User: The target is an alcohol dehydrogenase from Actinomycetes, and the binder is a nanobody, numbered sequentially along its chain.

Target sequence: MGGNERAPGPDWQILGDHVPGTYAEYVRVPVECVFPKPAALSWAEAASLPLVGLTTYRALFSRAGLRKGESLLVLGAGGGVATMAVRLASGVGCPVWVTSSAAHKIEAARSLGAAGGVSYRDPAWPEAARALSPDGTGFDVVLDPVGTWEGALHAVRPGGRVVVLGSAAAERAELDVRRFYFGQFDLLGTTMGSPADFAALFELIGRFGIAAPPVGKEFPLEDAAAAHRHLESGDGFGKVILRM

Starting nanobody: QVQLVESGGGLVQAGGSLRLACIASGRTSSITQTAWFRQAPGKEREFVAAIFSNGRGTYYGESVKGRFTISRDNAKNTVYLQMNRLKPEDTAVYFCAAHSVAYASGGNQEFYKFWGQGTQVTVSS

A model of the two together, with the target as the first chain:
Amino acid sequence: MGGNERAPGPDWQILGDHVPGTYAEYVRVPVECVFPKPAALSWAEAASLPLVGLTTYRALFSRAGLRKGESLLVLGAGGGVATMAVRLASGVGCPVWVTSSAAHKIEAARSLGAAGGVSYRDPAWPEAARALSPDGTGFDVVLDPVGTWEGALHAVRPGGRVVVLGSAAAERAELDVRRFYFGQFDLLGTTMGSPADFAALFELIGRFGIAAPPVGKEFPLEDAAAAHRHLESGDGFGKVILRM
Amino acid sequence: QVQLVESGGGLVQAGGSLRLACIASGRTSSITQTAWFRQAPGKEREFVAAIFSNGRGTYYGESVKGRFTISRDNAKNTVYLQMNRLKPEDTAVYFCAAHSVAYASGGNQEFYKFWGQGTQVTVSS
Repeated sequence: MGGNERAPGPDWQILGDHVPGTYAEYVRVPVECVFPKPAALSWAEAASLPLVGLTTYRALFSRAGLRKGESLLVLGAGGGVATMAVRLASGVGCPVWVTSSAAHKIEAARSLGAAGGVSYRDPAWPEAARALSPDGTGFDVVLDPVGTWEGALHAVRPGGRVVVLGSAAAERAELDVRRFYFGQFDLLGTTMGSPADFAALFELIGRFGIAAPPVGKEFPLEDAAAAHRHLESGDGFGKVILRM
Repeated sequence: QVQLVESGGGLVQAGGSLRLACIASGRTSSITQTAWFRQAPGKEREFVAAIFSNGRGTYYGESVKGRFTISRDNAKNTVYLQMNRLKPEDTAVYFCAAHSVAYASGGNQEFYKFWGQGTQVTVSS
């Protein structure tokens, strides 16, 4: 987890990817990765925070520099990053919009603090999103956790920032070079956050009274296959939790 | 819940004009997009026009472009459809529809959760 607000450290690693994961009742981890559970959170809420909270905090604040009053568009609703982004940004005082293929996911995002949403089933969705932005010129920040670059760049305002993480939609994207430099956009990559990001996340949550992402579904640990099938279906909203 | 009530329908001569109104009540602050659809006897429901709650996104069906104008008055929670140069083929029941979600095309009726009961427009030749 070493690194700073702008780049991963030289020996960056992810539990479950480079080192043993946490599908167990007890695990051994580096001491700098251990933080006290906040007393105000349930065990399920606390289990949802480390990866999703770190990733979202780094994307919005460490990389994009989101400030109170700036508008945010989150591409996709219902995932852990998306729901955390809505909570954090709306809690800080940012108008937040989401996209989704499903109207009920947009309505759920509104209950978490989003101002509204746009369906991306229509290929003209970026123009609709831009028209719905507070001044009609696009969003200050677009968070793209799925890798749909072209649409994101059409929804962000001139001089705005797009933060990209994950490649679920595509591993490669085309970029209109002329549109990019005339728009003076920032296109920012990011990964999981640092211990400094996690400390800052907790400070932010405490200062603004921000709730954890919703727990969507819990499975017993022994039923991990059912949990994976649920994730693969794409029908859920909120975090999927394995409980002991 | 949101309730929608249409008004302004009636009989008009070809070439004439009518102005339809859709008045929303209930939890109207959740409305992001309002649309007009129409259905002639024996035909499928057809998209007419849509508008975003902030007034910036307007969309029109091909058969009405240039003749119909959609607009809104947020103080009255009302969406209007100004219909000019009416033709006999514009004869239909006109329905107001609304949703909390924005759709760029505006035209897919399955996206709209709340519907009015409709108002009849008849254009005589």

Where do they meet?

Reply: The site spans the target's G117–S119 strand, helices bearing E107, R110 and E127–L132, and adjoining loops. The nanobody's CDR3 loop pairs with the strand, while CDR2 lies around target A131. Every structure here, and every gain, loss or tie, is computed rather than measured.

User: Binder A104, in CDR3, rests against target D122 and A124. What does A104I do?

Reply: It is expected to hurt, so the starting design remains the incumbent, the best so far. The candidate has no reliable pose, leaving the cause unclear.

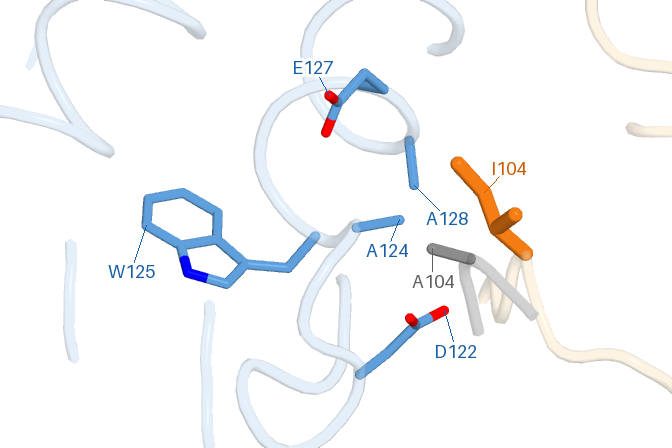
A104I near target D122 and A124, with the old side chain gray, the new one orange and target residues blue. Only one of the repeated predictions is pictured each time, with dashes for its possible hydrogen bonds; the discussion ignores those that don't recur across predictions.

User: Binder S105 hydrogen-bonds to target D122 through both backbone and side chain. What about S105A?

Reply: This candidate is predicted to bind worse. Its placement is uncertain, but alanine lacks a hydroxyl, which probably costs the side-chain bond to the carboxylate.

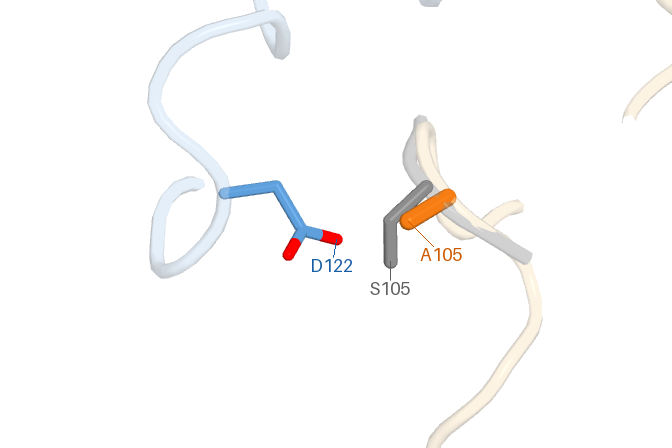
S105A beside target D122.

User: In CDR2, F52 lies against target A128, A131 and L132. How does F52R fare?

Reply: Predicted binding is far worse, with no dependable pose. Arginine presumably suits this nonpolar patch poorly, since burying a charge is costly.

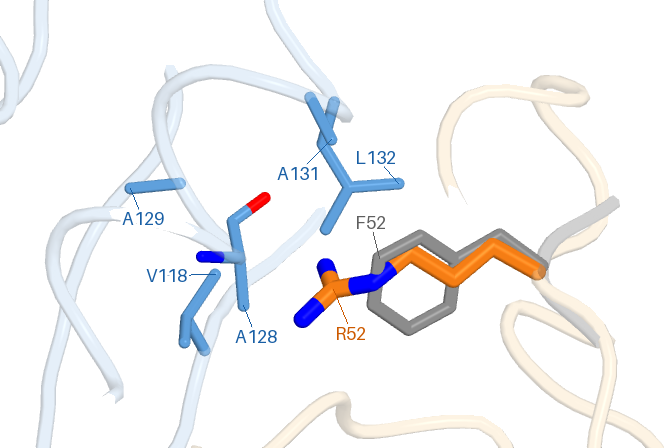
F52R laid onto the earlier design's pose, near target A128, A131 and L132.

User: Binder S100, in CDR3, hydrogen-bonds to target E107. And S100T?

Reply: It is expected to hurt badly, and no trustworthy arrangement emerges. Threonine keeps a hydroxyl, so its added methyl may crowd the site or distort the loop.

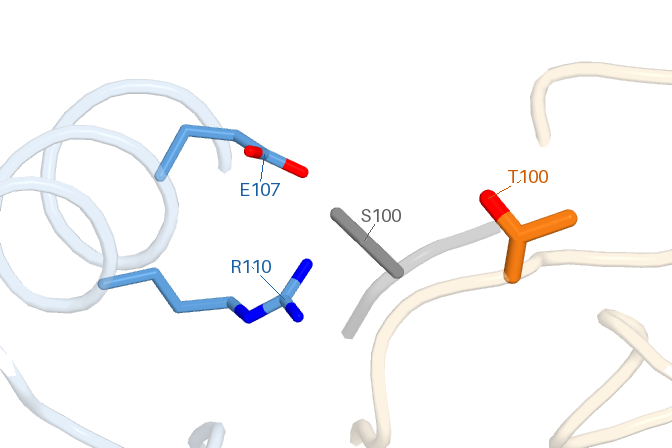
S100T near target E107 and R110.

User: S29 in CDR1 grazes target R110, and H99 in CDR3 brushes target A103 and E107. What about S29R+H99S?

Reply: The pair is predicted to bind better and becomes the incumbent. Binder R29 still only grazes target R110, and S99 makes no lasting contact. The contacts don't explain the gain, and neither substitution can be credited alone.

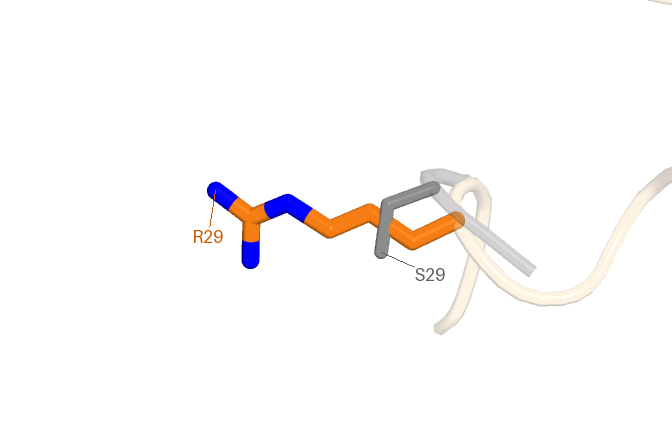
S29R, with no target residue close enough to draw.

User: Binder A102 pairs its backbone with target G117 and S119 and touches V118 and L132. What happens with A102F?

Reply: Predicted binding is about the same, so alanine stays. The pose shifts, putting F102 against target S101, A102, A103, I106 and S119, while binder Y103 takes over pairing with target G117. Binder R56 gains a bond to target S133, but binder F52 and N54 lose contact with target A131. Gains and losses may cancel.

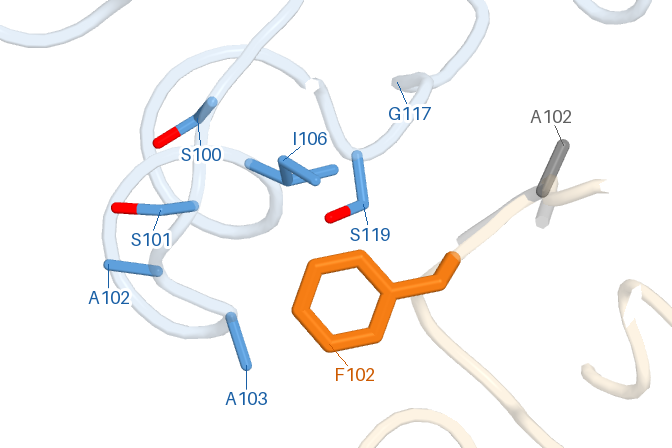
A102F near target S101, A103, I106 and S119.

User: Back at binder S105, which bonds to target D122, what does S105T do?

Reply: It is expected to make little difference and isn't kept. Threonine preserves the hydrogen bonds and also leans on target D122. Set beside the alanine result, this suggests the hydroxyl matters.

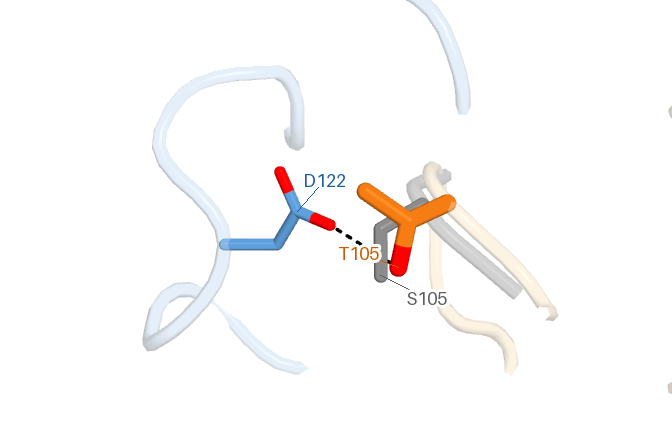
S105T beside target D122.

User: In the incumbent's CDR1, T32 hydrogen-bonds to target R110 and touches L132. How about T32D?

Reply: The prediction is roughly a tie, so threonine remains. Aspartate forms a salt bridge with target R110 and bonds to the target's G117 backbone, while binder N54 gains a bond to target L132. The cost of stripping water from a carboxylate may offset these gains.

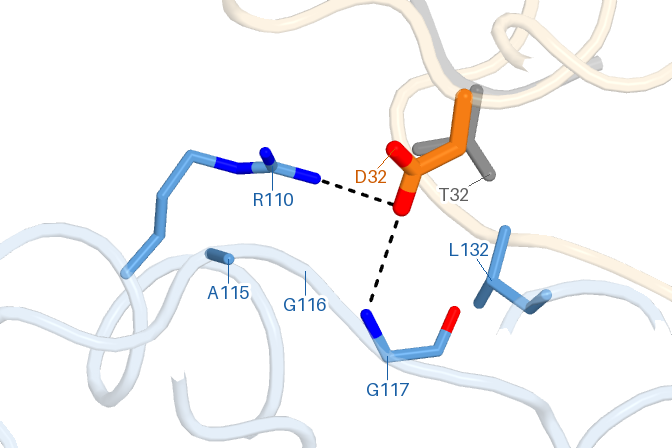
T32D among target R110, G117 and L132.

User: R56 in CDR2 touches target A131, D135 and G136 and bonds to the P134 backbone. What if it changes along with binder T32, the partner of target R110 and L132, in T32Y+R56H?

Reply: That candidate is predicted to bind far worse and cannot be placed reliably. Tyrosine may be too bulky, or histidine too short to reach the loop, but their effects can't be separated.

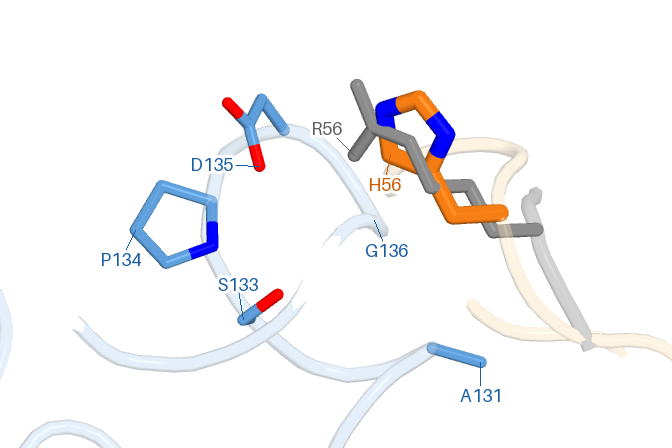
R56H near target A131 and S133–G136.

User: And R56W+A104R, replacing that same arginine and the binder alanine that touches target D122 and A124?

Reply: Together they are expected to hurt greatly, leaving the pose unresolved. Losing arginine's flexible reach at 56 or adding a long, charged side chain at 104 could be responsible.

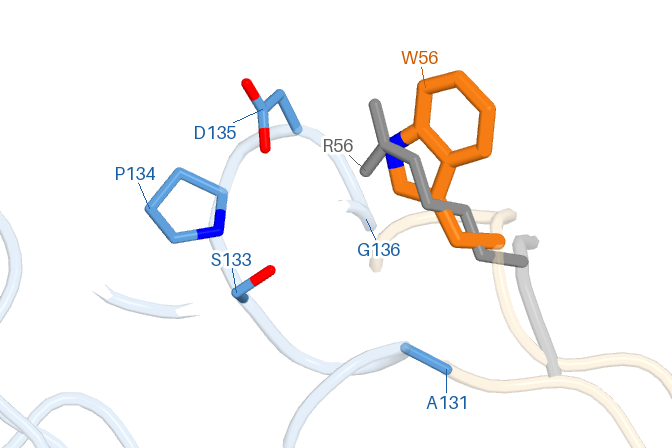
R56W near target A131 and S133–G136.

User: G57 in CDR2 only skims target A131. What does G57Y bring?

Reply: No real change is predicted, and glycine stays. Tyrosine lies across target E127, A128 and A131, while binder R56 leaves A131 and bonds to target S133. The added surface perhaps just compensates for rearranging the loop.

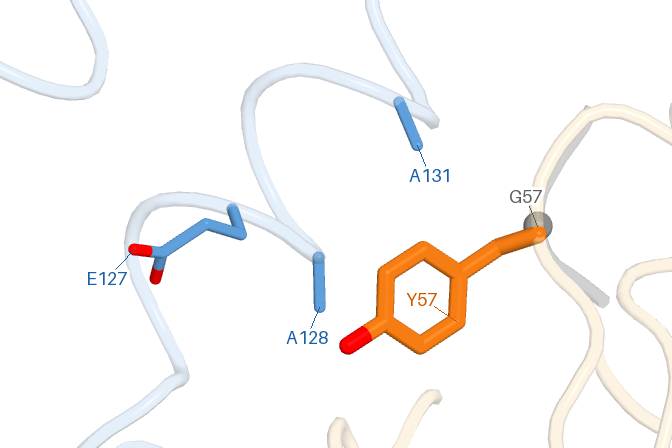
G57Y beside target E127, A128 and A131.

User: Binder A104 still touches target D122 and A124. What does A104I do in the current incumbent?

Reply: Here it is expected to help, and it is carried forward. Isoleucine contacts target A124, E127 and A128, and its backbone bonds to D122. Binder Y103 gains contact with target R121 and D122, though binder R56 loses target A131. Since the same substitution is unfavorable in the starting design, S29R+H99S may let CDR3 settle so that the larger side chain fits.

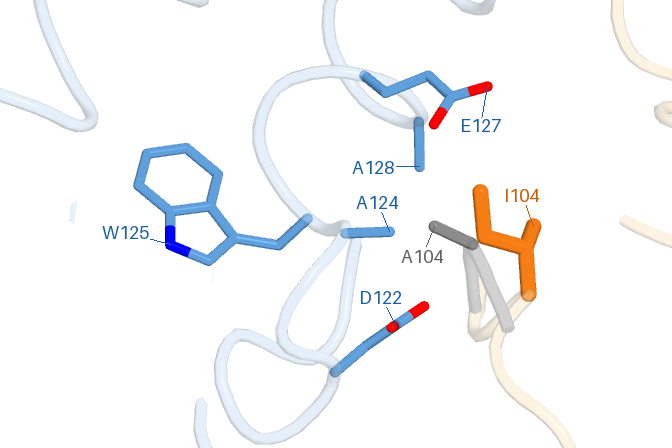
A104I near target D122, A124, E127 and A128.

User: S30 in CDR1 makes only glancing contact with target R110. What about S30W?

Reply: Better binding is predicted, making this the incumbent. Tryptophan rests on target E107, and its backbone bonds to R110. Binder S100 also gains a backbone bond to target R110, and binder A102 meets target L132, while binder T32 loses target W97. The broad ring plausibly steadies this edge of the interface.

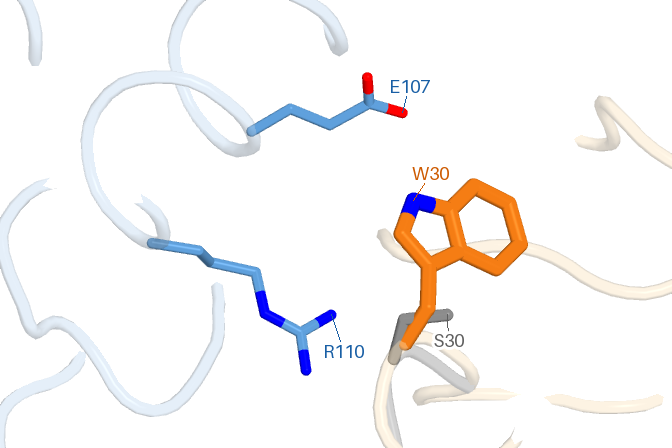
S30W beside target E107 and R110.

User: Binder T32 still bonds to target R110 and touches L132. How does T32N do?

Reply: It is predicted to bind far worse, with no credible pose. Asparagine has neither threonine's methyl for packing nor aspartate's charge for target R110, which may explain it, although the aspartate candidate has a different background.

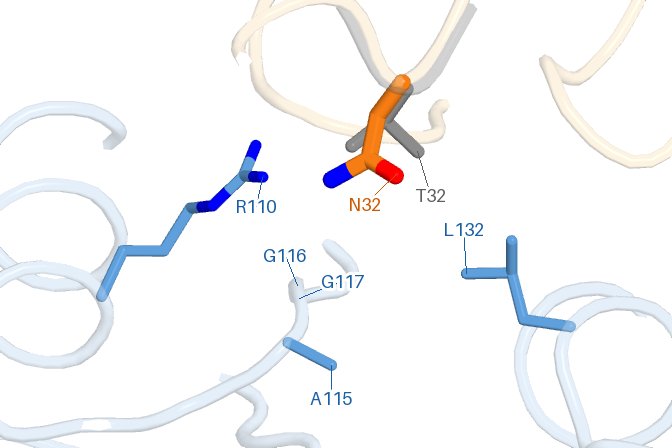
T32N among target R110, G117 and L132.

User: Binder R56 now bonds to the backbone of target S133 and P134 and touches D135 and G136. And R56S?

Reply: It is expected to hurt, so arginine stays. Serine bonds to the backbone of target A131, and binder N54 loses its own bond there. Binder S100 and A102 also lose their contacts with target R110 and L132, respectively. Serine is probably too short to reach the target loop.

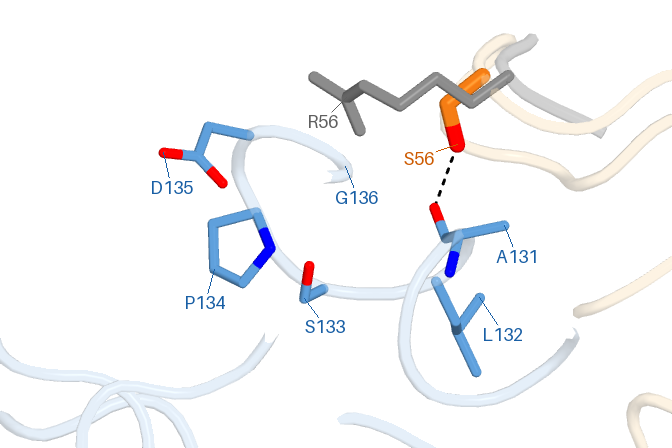
R56S near target A131 and S133–G136.

User: Which design is best overall?

Reply: The one carrying S29R+S30W+H99S+A104I. It is predicted to bind far better than the start, with moderate confidence in the modelled interface.

Final sequence: QVQLVESGGGLVQAGGSLRLACIASGRTRWITQTAWFRQAPGKEREFVAAIFSNGRGTYYGESVKGRFTISRDNAKNTVYLQMNRLKPEDTAVYFCAASSVAYISGGNQEFYKFWGQGTQVTVSS

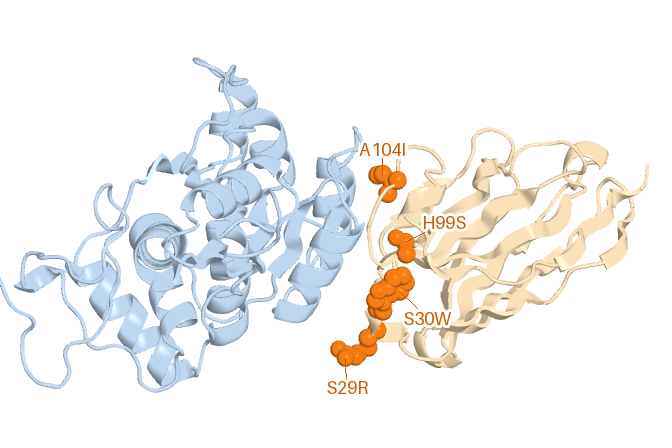
The final complex, with the target pale blue, the binder pale orange and side chains that differ from the start as orange spheres.

User: What does this target want from a binder?

Reply: The predictions favor a CDR3 that pairs with the target strand through binder A102, with serine at 100 for target E107 and a hydroxyl at 105 for target D122. They favor nonpolar packing against the target's A128 helix from binder F52 and I104, though isoleucine helps only with S29R+H99S present. Around that core, they prefer tryptophan at 30 over target E107, threonine or perhaps aspartate at 32 facing target R110, and arginine at 56 reaching the target's S133–G136 loop.

They disfavor F52R, S100T, S105A, T32N and R56S, as well as the pairs T32Y+R56H and R56W+A104R. Aromatic rings at binder positions 57 and 102 make new contacts without a predicted gain.